# Nanobody mutations against the ThsB TIR-like domain

A shallow protein surface that mixes nonpolar and charged groups poses an awkward problem. A binder has to cover the nonpolar side chains closely without burying nearby charges or backbone groups that it cannot pair. Here the target was the Thoeris protein ThsB TIR-like domain-containing protein from Schaalia odontolytica, and the binder was a nanobody. All structures and outcomes below were computed, and none has been tested by experiment.

Target sequence: MLTRAFVSFDYDHDLEIKVALLAQSELSDSPFAIADWSIKEASPTWKSEARRRIRQCDVVIVLCGRHAHTATGVAEELKMAQEEGIPYFLLAGYSTGDVTKPSTALLSDKLYEWTWDNLKILVGGSR

Starting nanobody: EVQLVESGGGLVQAGGSLRLSCVASGITLEDSILAWYRQPPGNERDWVATIFRSKTYYADSVKGRFTVSRDNAKNTLYLQMNSLEPEDTATYYCWDHNRGIWGQGTLVTVSS

Predicted structure:
């Protein structure tokens, strides 16, 4: 049974960590598939489309790069997951202390270290 | 022991081409998520390109000019760099995401 994930990321700054996650999702032992990705905020309908995609997923993976605290699209998508009752977790996009959380993160939202073992646990157990 | 060794860097004039190699030992690259990064002088490492199996992904700044490829028989990752610009000047590193290891880097200098 393959978990369907929506991935929220800062389109303008964090494409490389999005690509890394995509590649990991295609490993033979992956417990998840990426069903959808963040939408660039250029379209007037991006919010309604993002919410629809989030509603159809089992989990939201929030990739937290160095600019997540000012990434309004990521903040909005995290808020959508909270409002829709879709499980989510925040994944540190880099191994250094430079990463930040979206402005809509709850105080209880933990920023998890990105390892393959940890990622598999989070998508399987955190829901 | 697992190692990634880059080579092929050098001095090239703007508009020129260069092919970088990254040879792996102690691991098989075939099923790895492999990437090229570059670090311009005095700056942080920036992602350049990623390859996994037959899938390739590129940073916007290099799309159409750079091509990443892999030769499984030689256990080697390549970066073909065309239409080079002075802004491409950097130390180029290969990266194995699965194992979290970097190569030692190869310097590319693009002169105007």
């Amino acid at each position: 049974m393959l978990t369907r994930a929506f991935v929220s990321f800062d389109y303008d700054h964090d494409l490389e960590i999005k690509v890394a996650l995509l590649a990991q999702s295609e490993l033979s032992d992956s417990p998840f598939a990426i069903a959808d990705w963040s939408i660039k905020e250029a379209s007037p309908t991006w919010k309604s489309e993002a919410r629809r995609r989030i509603r159809q997923c089992d989990v939201v993976i929030v990739l937290c790069g160095r600019h997540a605290h000012t990434a309004t699209g990521v903040a909005e998508e995290l808020k959508m997951a909270q409002e829709e009752g879709i499980p989510y977790f925040l994944l540190a996009g880099y191994s250094t202390g430079d990463v930040t959380k979206p402005s809509t993160a709850l105080l209880s939202d933990k920023l998890y270290e990105w390892t393959w073992d940890n990622l598999k646990i989070l998508v399987g157990g955190s829901r | 022991e697992v190692q990634l060794v880059e080579s092929g860097g050098g001095l090239v004039q703007a508009g020129g081409s260069l092919r970088l190699s990254c040879v792996a030992s102690g691991i098989t690259l075939e099923d790895s998520i492999l990437a090229w990064y570059r670090q311009p002088p005095g700056n942080e490492r920036d992602w350049v390109a990623t390859i996994f199996r037959s899938k390739t992904y590129y940073a916007d700044s290099v799309k159409g000019r750079f091509t990443v490829s892999r030769d499984n028989a030689k256990n080697t990752l390549y970066l073909q760099m065309n239409s080079l610009e002075p802004e491409d000047t950097a130390t180029y590193y290969c990266w194995d995401h699965n194992r979290g290891i970097w190569g030692q880097g190869t310097l590319v200098t693009v002169s105007s």

Residues are numbered sequentially along each chain, not by an antibody scheme, and mutations always refer to the nanobody. Each design was built on the best one so far, called the reference, and compared with it. The first reference was the starting nanobody, which had no reliably predicted position on the target.

## D31S/K55D

Carrying D31S/K55D, the modelled complex appeared less stable than the reference. The mutations removed a negative charge from CDR1 and reversed a positive one in CDR2. Neither sequence docked convincingly, so there were no contacts to explain the difference.

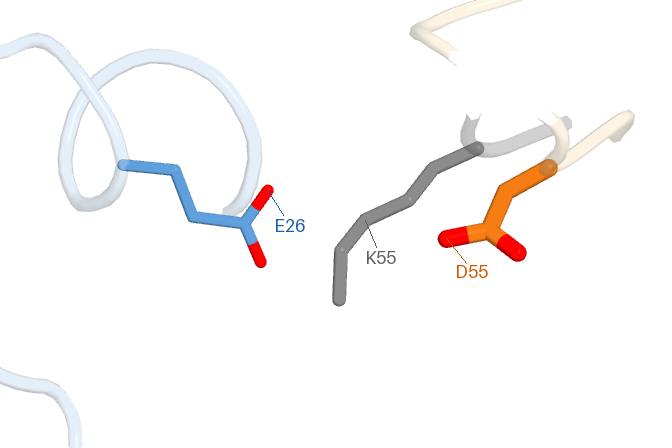
K55D beside target E26, with the old side chain in gray, the new one in orange and target residues in blue, as in all the close-ups. Dashes in these pictures mark polar contacts in a single prediction; the text follows the consensus of the predictions, so the two can differ.

## I33G

Against the target, the I33G form was predicted to perform worse than the reference. Glycine removes a branched hydrophobic side chain from CDR1 and loosens the backbone. Either could have mattered, but the binding geometry remained unresolved.

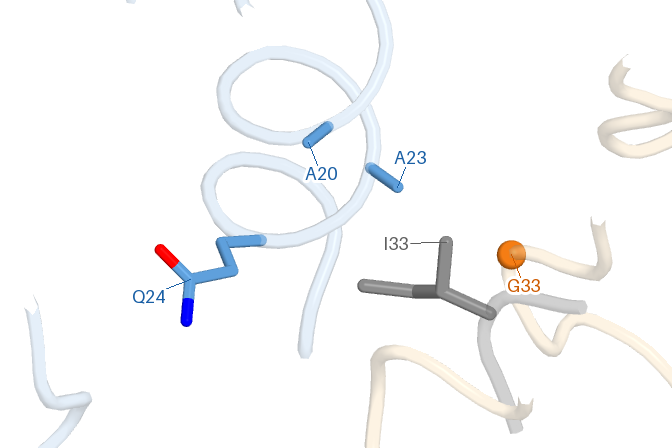
I33G with target A20, A23 and Q24.

## T50Q/Y58S

Predicted binding decreased with T50Q/Y58S. These CDR2 mutations lengthened one polar side chain and replaced an aromatic ring with a small hydroxyl-bearing group. The nanobody still had no clear placement, so the loss could not be traced to a contact.

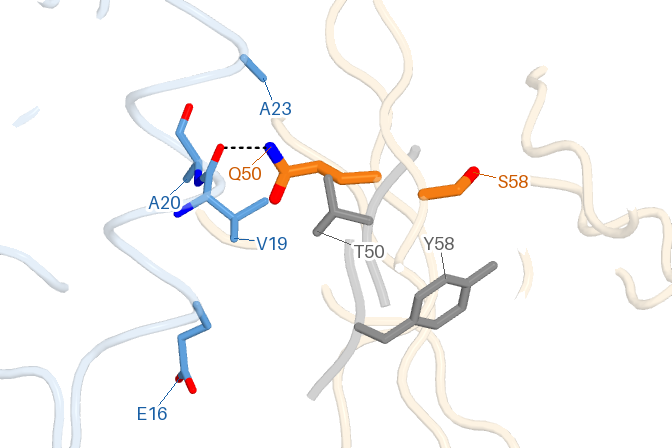
T50Q/Y58S with target E16, V19, A20 and A23.

## F52A

With F52A, the computed complex appeared more stable, and this design became the reference. A credible pose emerged for the first time, with A52 of CDR2 resting against A23 on a target helix. Two alanines in contact bring their backbones close together, so the phenylalanine ring may have obstructed that approach.

Around this point, binder I33 covered target A23, Q24 and L27, binder Y57 lay on target V19, and binder K55 formed a salt bridge with target E26.

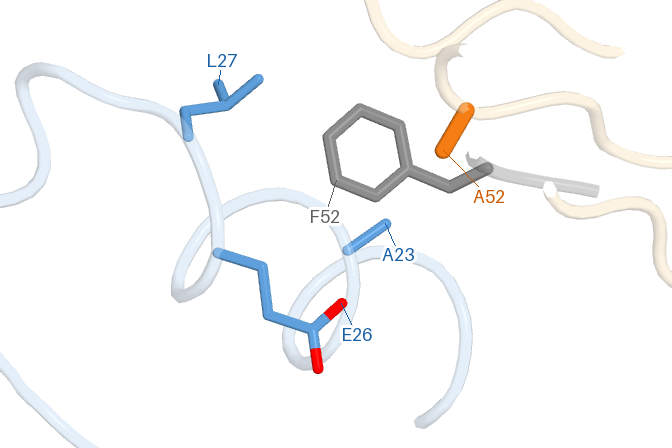
F52A with target A23, E26 and L27.

## I33L/Y57W/N98V

The I33L/Y57W/N98V form was predicted to perform far worse than the reference. It lost the defined pose after contact residues changed in all three CDRs. N98 had hydrogen-bonded to target Q24, packed against target W116 and paired with its backbone. Valine cannot make the side-chain hydrogen bond, while leucine reshaped position 33 and tryptophan enlarged position 57. Any of these could have been responsible.

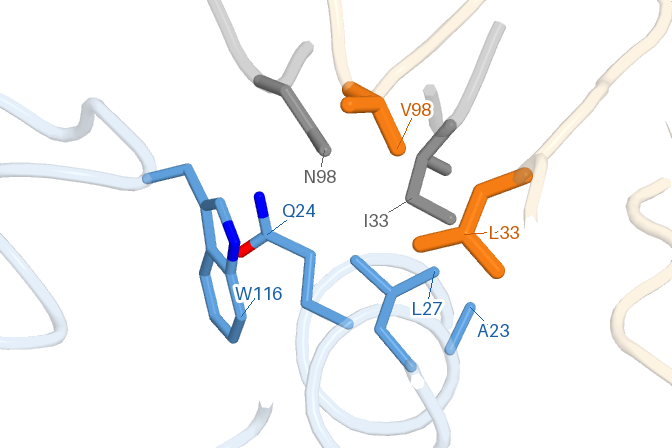
I33L and N98V with target A23, Q24, L27 and W116.

## N98M/R99N

Expected binding fell with N98M/R99N in CDR3. M98 packed against target L27 and W116, but the hydrogen bonds from position 98 to target Q24 and the W116 backbone were gone. R99 had only grazed target T115, and N99 made no lasting contact. Binder W95 and W102 also lost their hold on target S95. The added nonpolar contact apparently did not repay these losses.

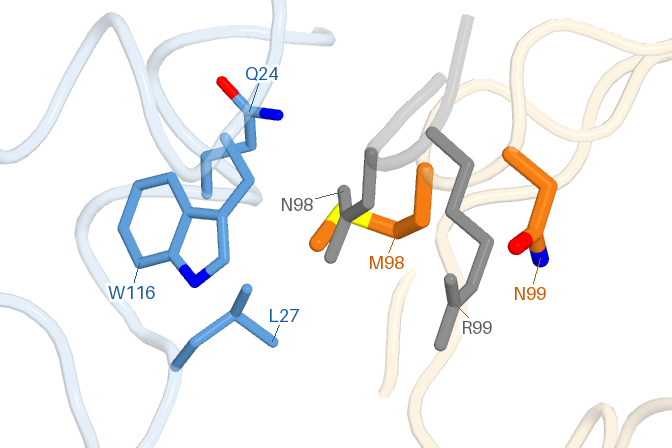
N98M/R99N with target Q24, L27 and W116.

## K55H

Carrying K55H, the predicted complex appeared less stable than the reference. Lysine had formed a salt bridge with target E26, whereas histidine, shorter and mostly neutral, hardly reached it. In this setting, the mutation seemed to give up a charge pair without replacing it.

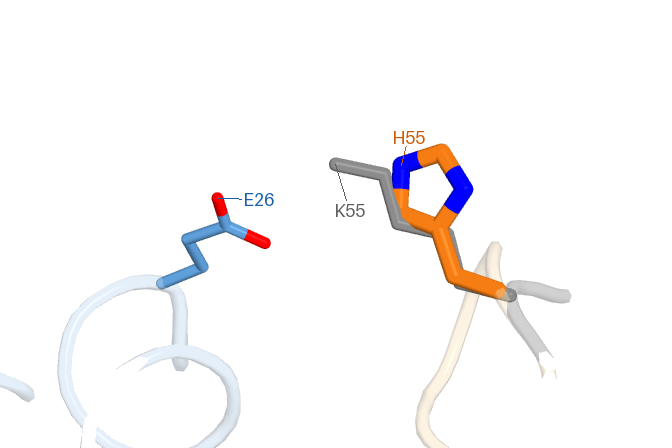
K55H with target E26.

## D31V/K55R

In the model, the D31V/K55R form performed far worse than the reference and had no dependable pose. D31 had only brushed target L27. Arginine kept the positive charge that K55 had offered target E26, but in a larger, flat group. Keeping that charge did not secure the complex, although the two mutations could not be judged separately.

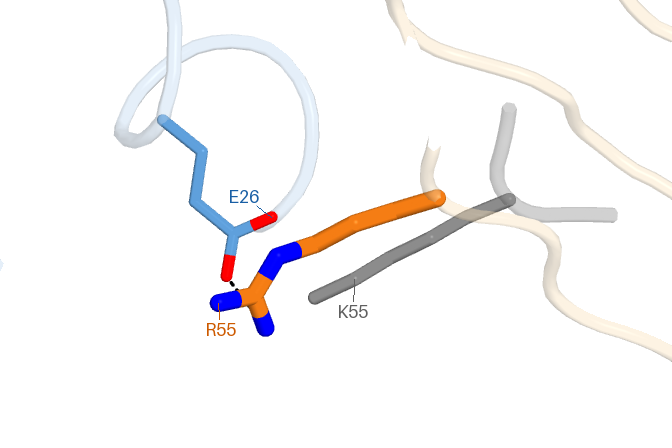
K55R with target E26.

## K55H/N98M/R99N

Predicted binding increased with K55H/N98M/R99N, which became the reference. H55 now packed against target E26 and hydrogen-bonded to it, joined by hydrogen bonds from the binder's S54 backbone and Y57. M98 covered target Q24 as well as L27 and W116, and binder H97 also packed on Q24. N99 remained free of steady contacts, and binder W95 and W102 again lost target S95.

K55H and N98M/R99N had each been unfavorable on the same reference. Together they seemed to let the loops settle differently, with a hydrogen-bond network replacing the salt bridge. The gain belonged to the combination.

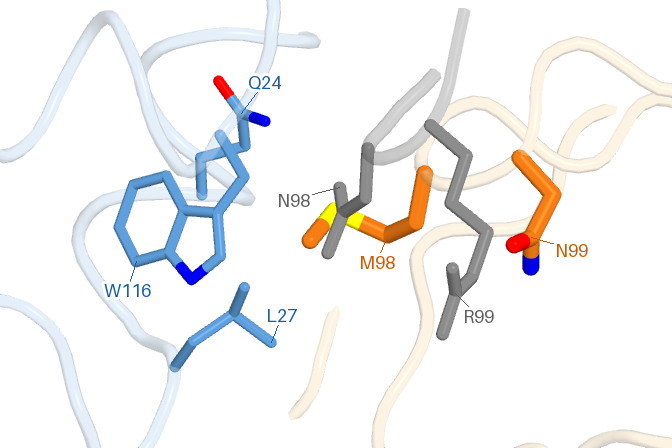
N98M and R99N with target Q24, L27 and W116.

## R53G/M98D

With R53G/M98D, the modelled complex appeared far less stable than the reference and lost its defined arrangement. R53 in CDR2 had packed against target E26 and S28, and glycine left no side chain to do so. Aspartate put a charge where M98 had lain against target Q24, L27 and W116, a largely nonpolar setting. Both were plausible causes.

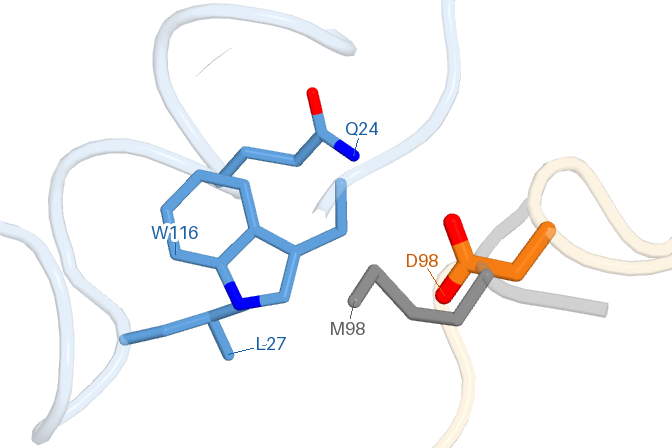
M98D with target Q24, L27 and W116.

## S32E/Y57I

The S32E/Y57I form was predicted to perform far better and became the reference. The nanobody shifted on the target. Y57 had packed on target V19 and L22 and hydrogen-bonded to E26, whereas the smaller I57 sat against L22 and A23. Position 32 in CDR1 made no steady contact as either serine or glutamate.

In the new pose, binder R53 packed on target L27 and formed a salt bridge with D29. Binder I33 moved from target A23 and L27 to A20, and binder Y37 lost a hydrogen bond to target E16. Binder M98 now paired with the backbone of target S95. A compact aliphatic residue at 57 may have suited the helix better, but an indirect contribution from E32 could not be excluded.

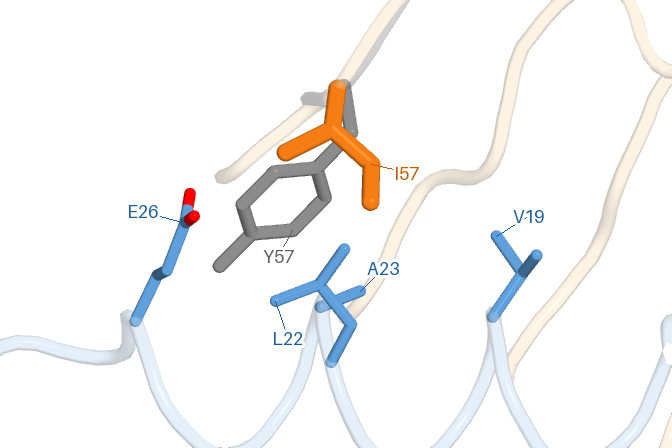
Y57I with target V19, L22, A23 and E26, with the old binder laid onto the new pose.

## I33V/T50I/M98T

Computed binding dropped sharply with I33V/T50I/M98T, although most contacts survived. V33 still met target A20 and Q24, I50 added target A23 to its contact with V19, and binder A52 reached target L27. T98 kept the backbone hydrogen bond to target S95 but lost methionine's packing there. These modest differences did not explain so large a loss.

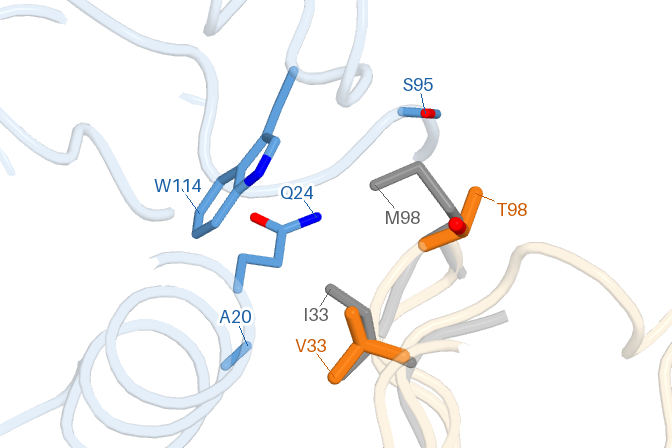
M98T and I33V with target A20, Q24, S95 and W114.

## R53V

Carrying R53V, the complex appeared far less stable in the prediction, with no trustworthy pose. Arginine had laid its long side chain against target L27 and paired its charged tip with D29. Valine has neither the reach nor the charge. As a single mutation, it gave direct evidence that the predicted interface depended on R53.

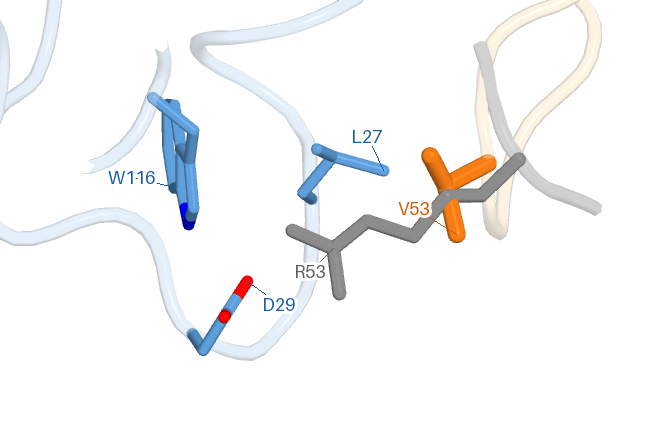
R53V with target L27, D29 and W116, with the variant laid onto the earlier design's pose.

## H55R

Against the target, the H55R form was expected to perform far worse than the reference. R55 packed on target E26 and L27, but it lost histidine's hydrogen bond to E26 and formed no salt bridge. Binder T50 moved from target V19 to A23, and binder H97 picked up target I17. Arginine had now appeared here in two poor designs, suggesting that geometry mattered more than positive charge alone.

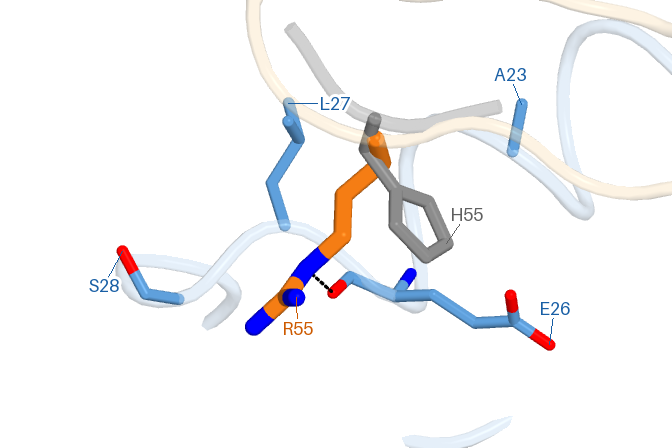
H55R with target A23, E26, L27 and S28.

## G100Y

Predicted binding decreased greatly with G100Y. G100 in CDR3 had only skimmed target Y94, and the tyrosine found no stable partner. The pose shifted, and although binder I57 gained target V19, binder W95 left target I17 and A20 and M98 lost its backbone bond to target S95. Glycine probably allowed a loop shape or close approach that tyrosine did not.

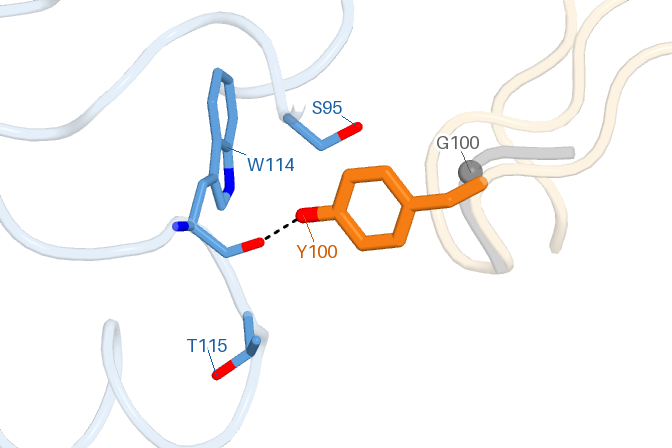
G100Y with target S95, W114 and T115, with the old binder laid onto the new pose.

## T50W/I57F/W95L

With T50W/I57F/W95L, the computed complex appeared far less stable than the reference and could not be placed reliably. Aromatic rings replaced T50, which had met target V19, and I57, which had met target L22 and A23. Leucine replaced the broad ring of W95 in CDR3, which had spanned target E16, I17 and A20. Crowding in CDR2 and lost coverage in CDR3 were both possible explanations.

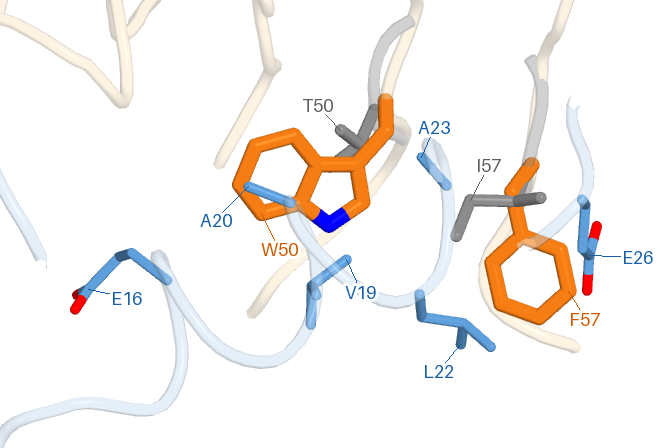
I57F and T50W with target E16, V19, A20, L22, A23 and E26, with the variant laid onto the earlier design's pose.

## T50N/A52V

The T50N/A52V form was predicted to perform about on a par with the reference, which was retained. N50 made only glancing contact with target V19, A20 and A23, where threonine had packed on V19. V52 kept target A23 and added L27. The two effects may have offset each other, or both may have been small.

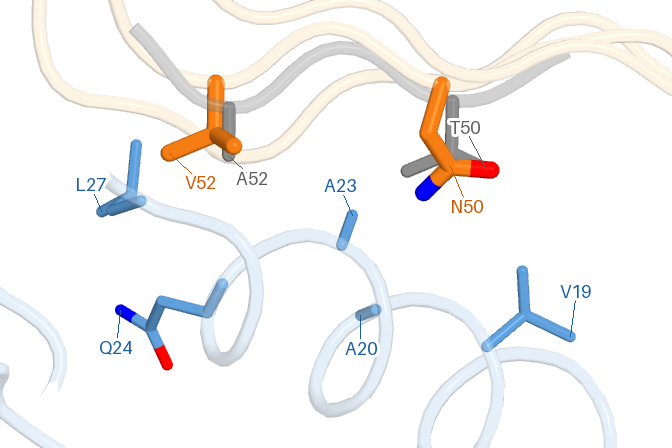
A52V and T50N with target V19, A20, A23, Q24 and L27.

## W95I/M98Y

Modelled binding declined with W95I/M98Y. Y98 kept the backbone pairing with target S95, spread across target G93, Y94, S95 and W114, and added hydrogen bonds to S95 and the W114 backbone. I95, however, kept none of tryptophan's contacts with target E16, I17 and A20.

Binder H97 traded target A20, W114 and its hydrogen bond to the G93 backbone for E16 and Y94, while binder H55 gained target A23. The richer contacts at 98 apparently did not compensate for the losses at 95 and 97.

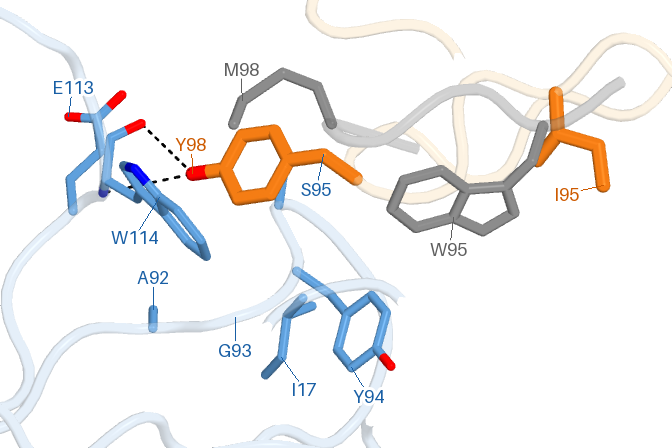
M98Y and W95I with target I17, A92, G93, Y94, S95, E113 and W114.

## R53E/M98D/N99R

Carrying R53E/M98D/N99R, the predicted complex appeared far less stable than the reference and had no settled pose. E53 put a negative charge where arginine had paired with target D29. D98 added another in place of the methionine against target S95, and R99 replaced an asparagine that had lightly touched target R66 and T96. Repulsion at 53 would fit the R53V result, but its share was not isolated.

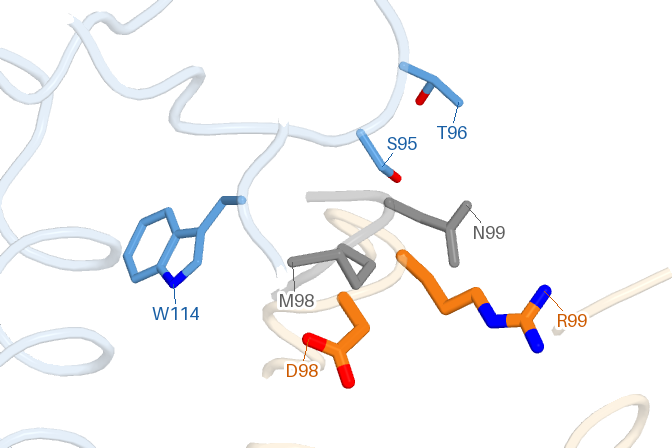
M98D and N99R with target S95, T96 and W114.

## What this target wants from a binder

The best design carried S32E/F52A/K55H/Y57I/N98M/R99N. It had a confidently modelled interface and was predicted to bind far better than the starting nanobody.

Final nanobody: EVQLVESGGGLVQAGGSLRLSCVASGITLEDEILAWYRQPPGNERDWVATIARSHTIYADSVKGRFTVSRDNAKNTLYLQMNSLEPEDTATYYCWDHMNGIWGQGTLVTVSS

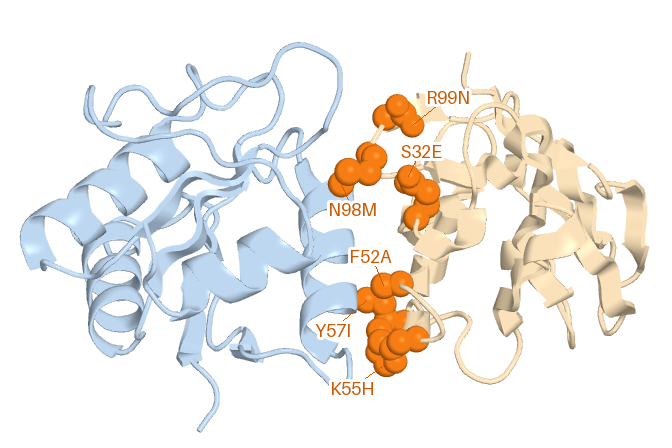
The whole final complex, with the target in pale blue, the binder in pale orange and side chains that differ from the start as orange spheres.

The predictions favored compact side chains against the target helix. Binder A52 met target A23, I57 met L22 and A23, I33 met A20 and Q24, and T50 met V19. Valine at 52 was tolerated alongside N50, but phenylalanine was disfavored. Aromatic replacements at 50 and 57 occurred only in poor designs, always with other mutations.

Large rings were favored near the start of that helix. Binder W95 spanned target E16, I17 and A20, while framework Y37 and W102 packed on E16 and framework W47 on V19. Both designs with an aliphatic residue at 95 were predicted to be worse, though neither tested it alone.

At the acidic edge, the models favored arginine at binder position 53, reaching across target L27 to D29, and histidine at 55, hydrogen-bonded to target E26. Histidine helped only together with N98M/R99N. Shortening or reversing the charged side chain at 53, or placing arginine at 55, went with large predicted losses.

At the target's loops, the predictions favored binder H97 against target W114 and the G93 backbone, M98 paired with the backbone of target S95, and glycine at binder position 100. They argued against tyrosine at 100 and, less directly, aspartate at 98. Throughout, the computed outcomes seemed to follow how well the loops fitted together more than how many contacts any one side chain added.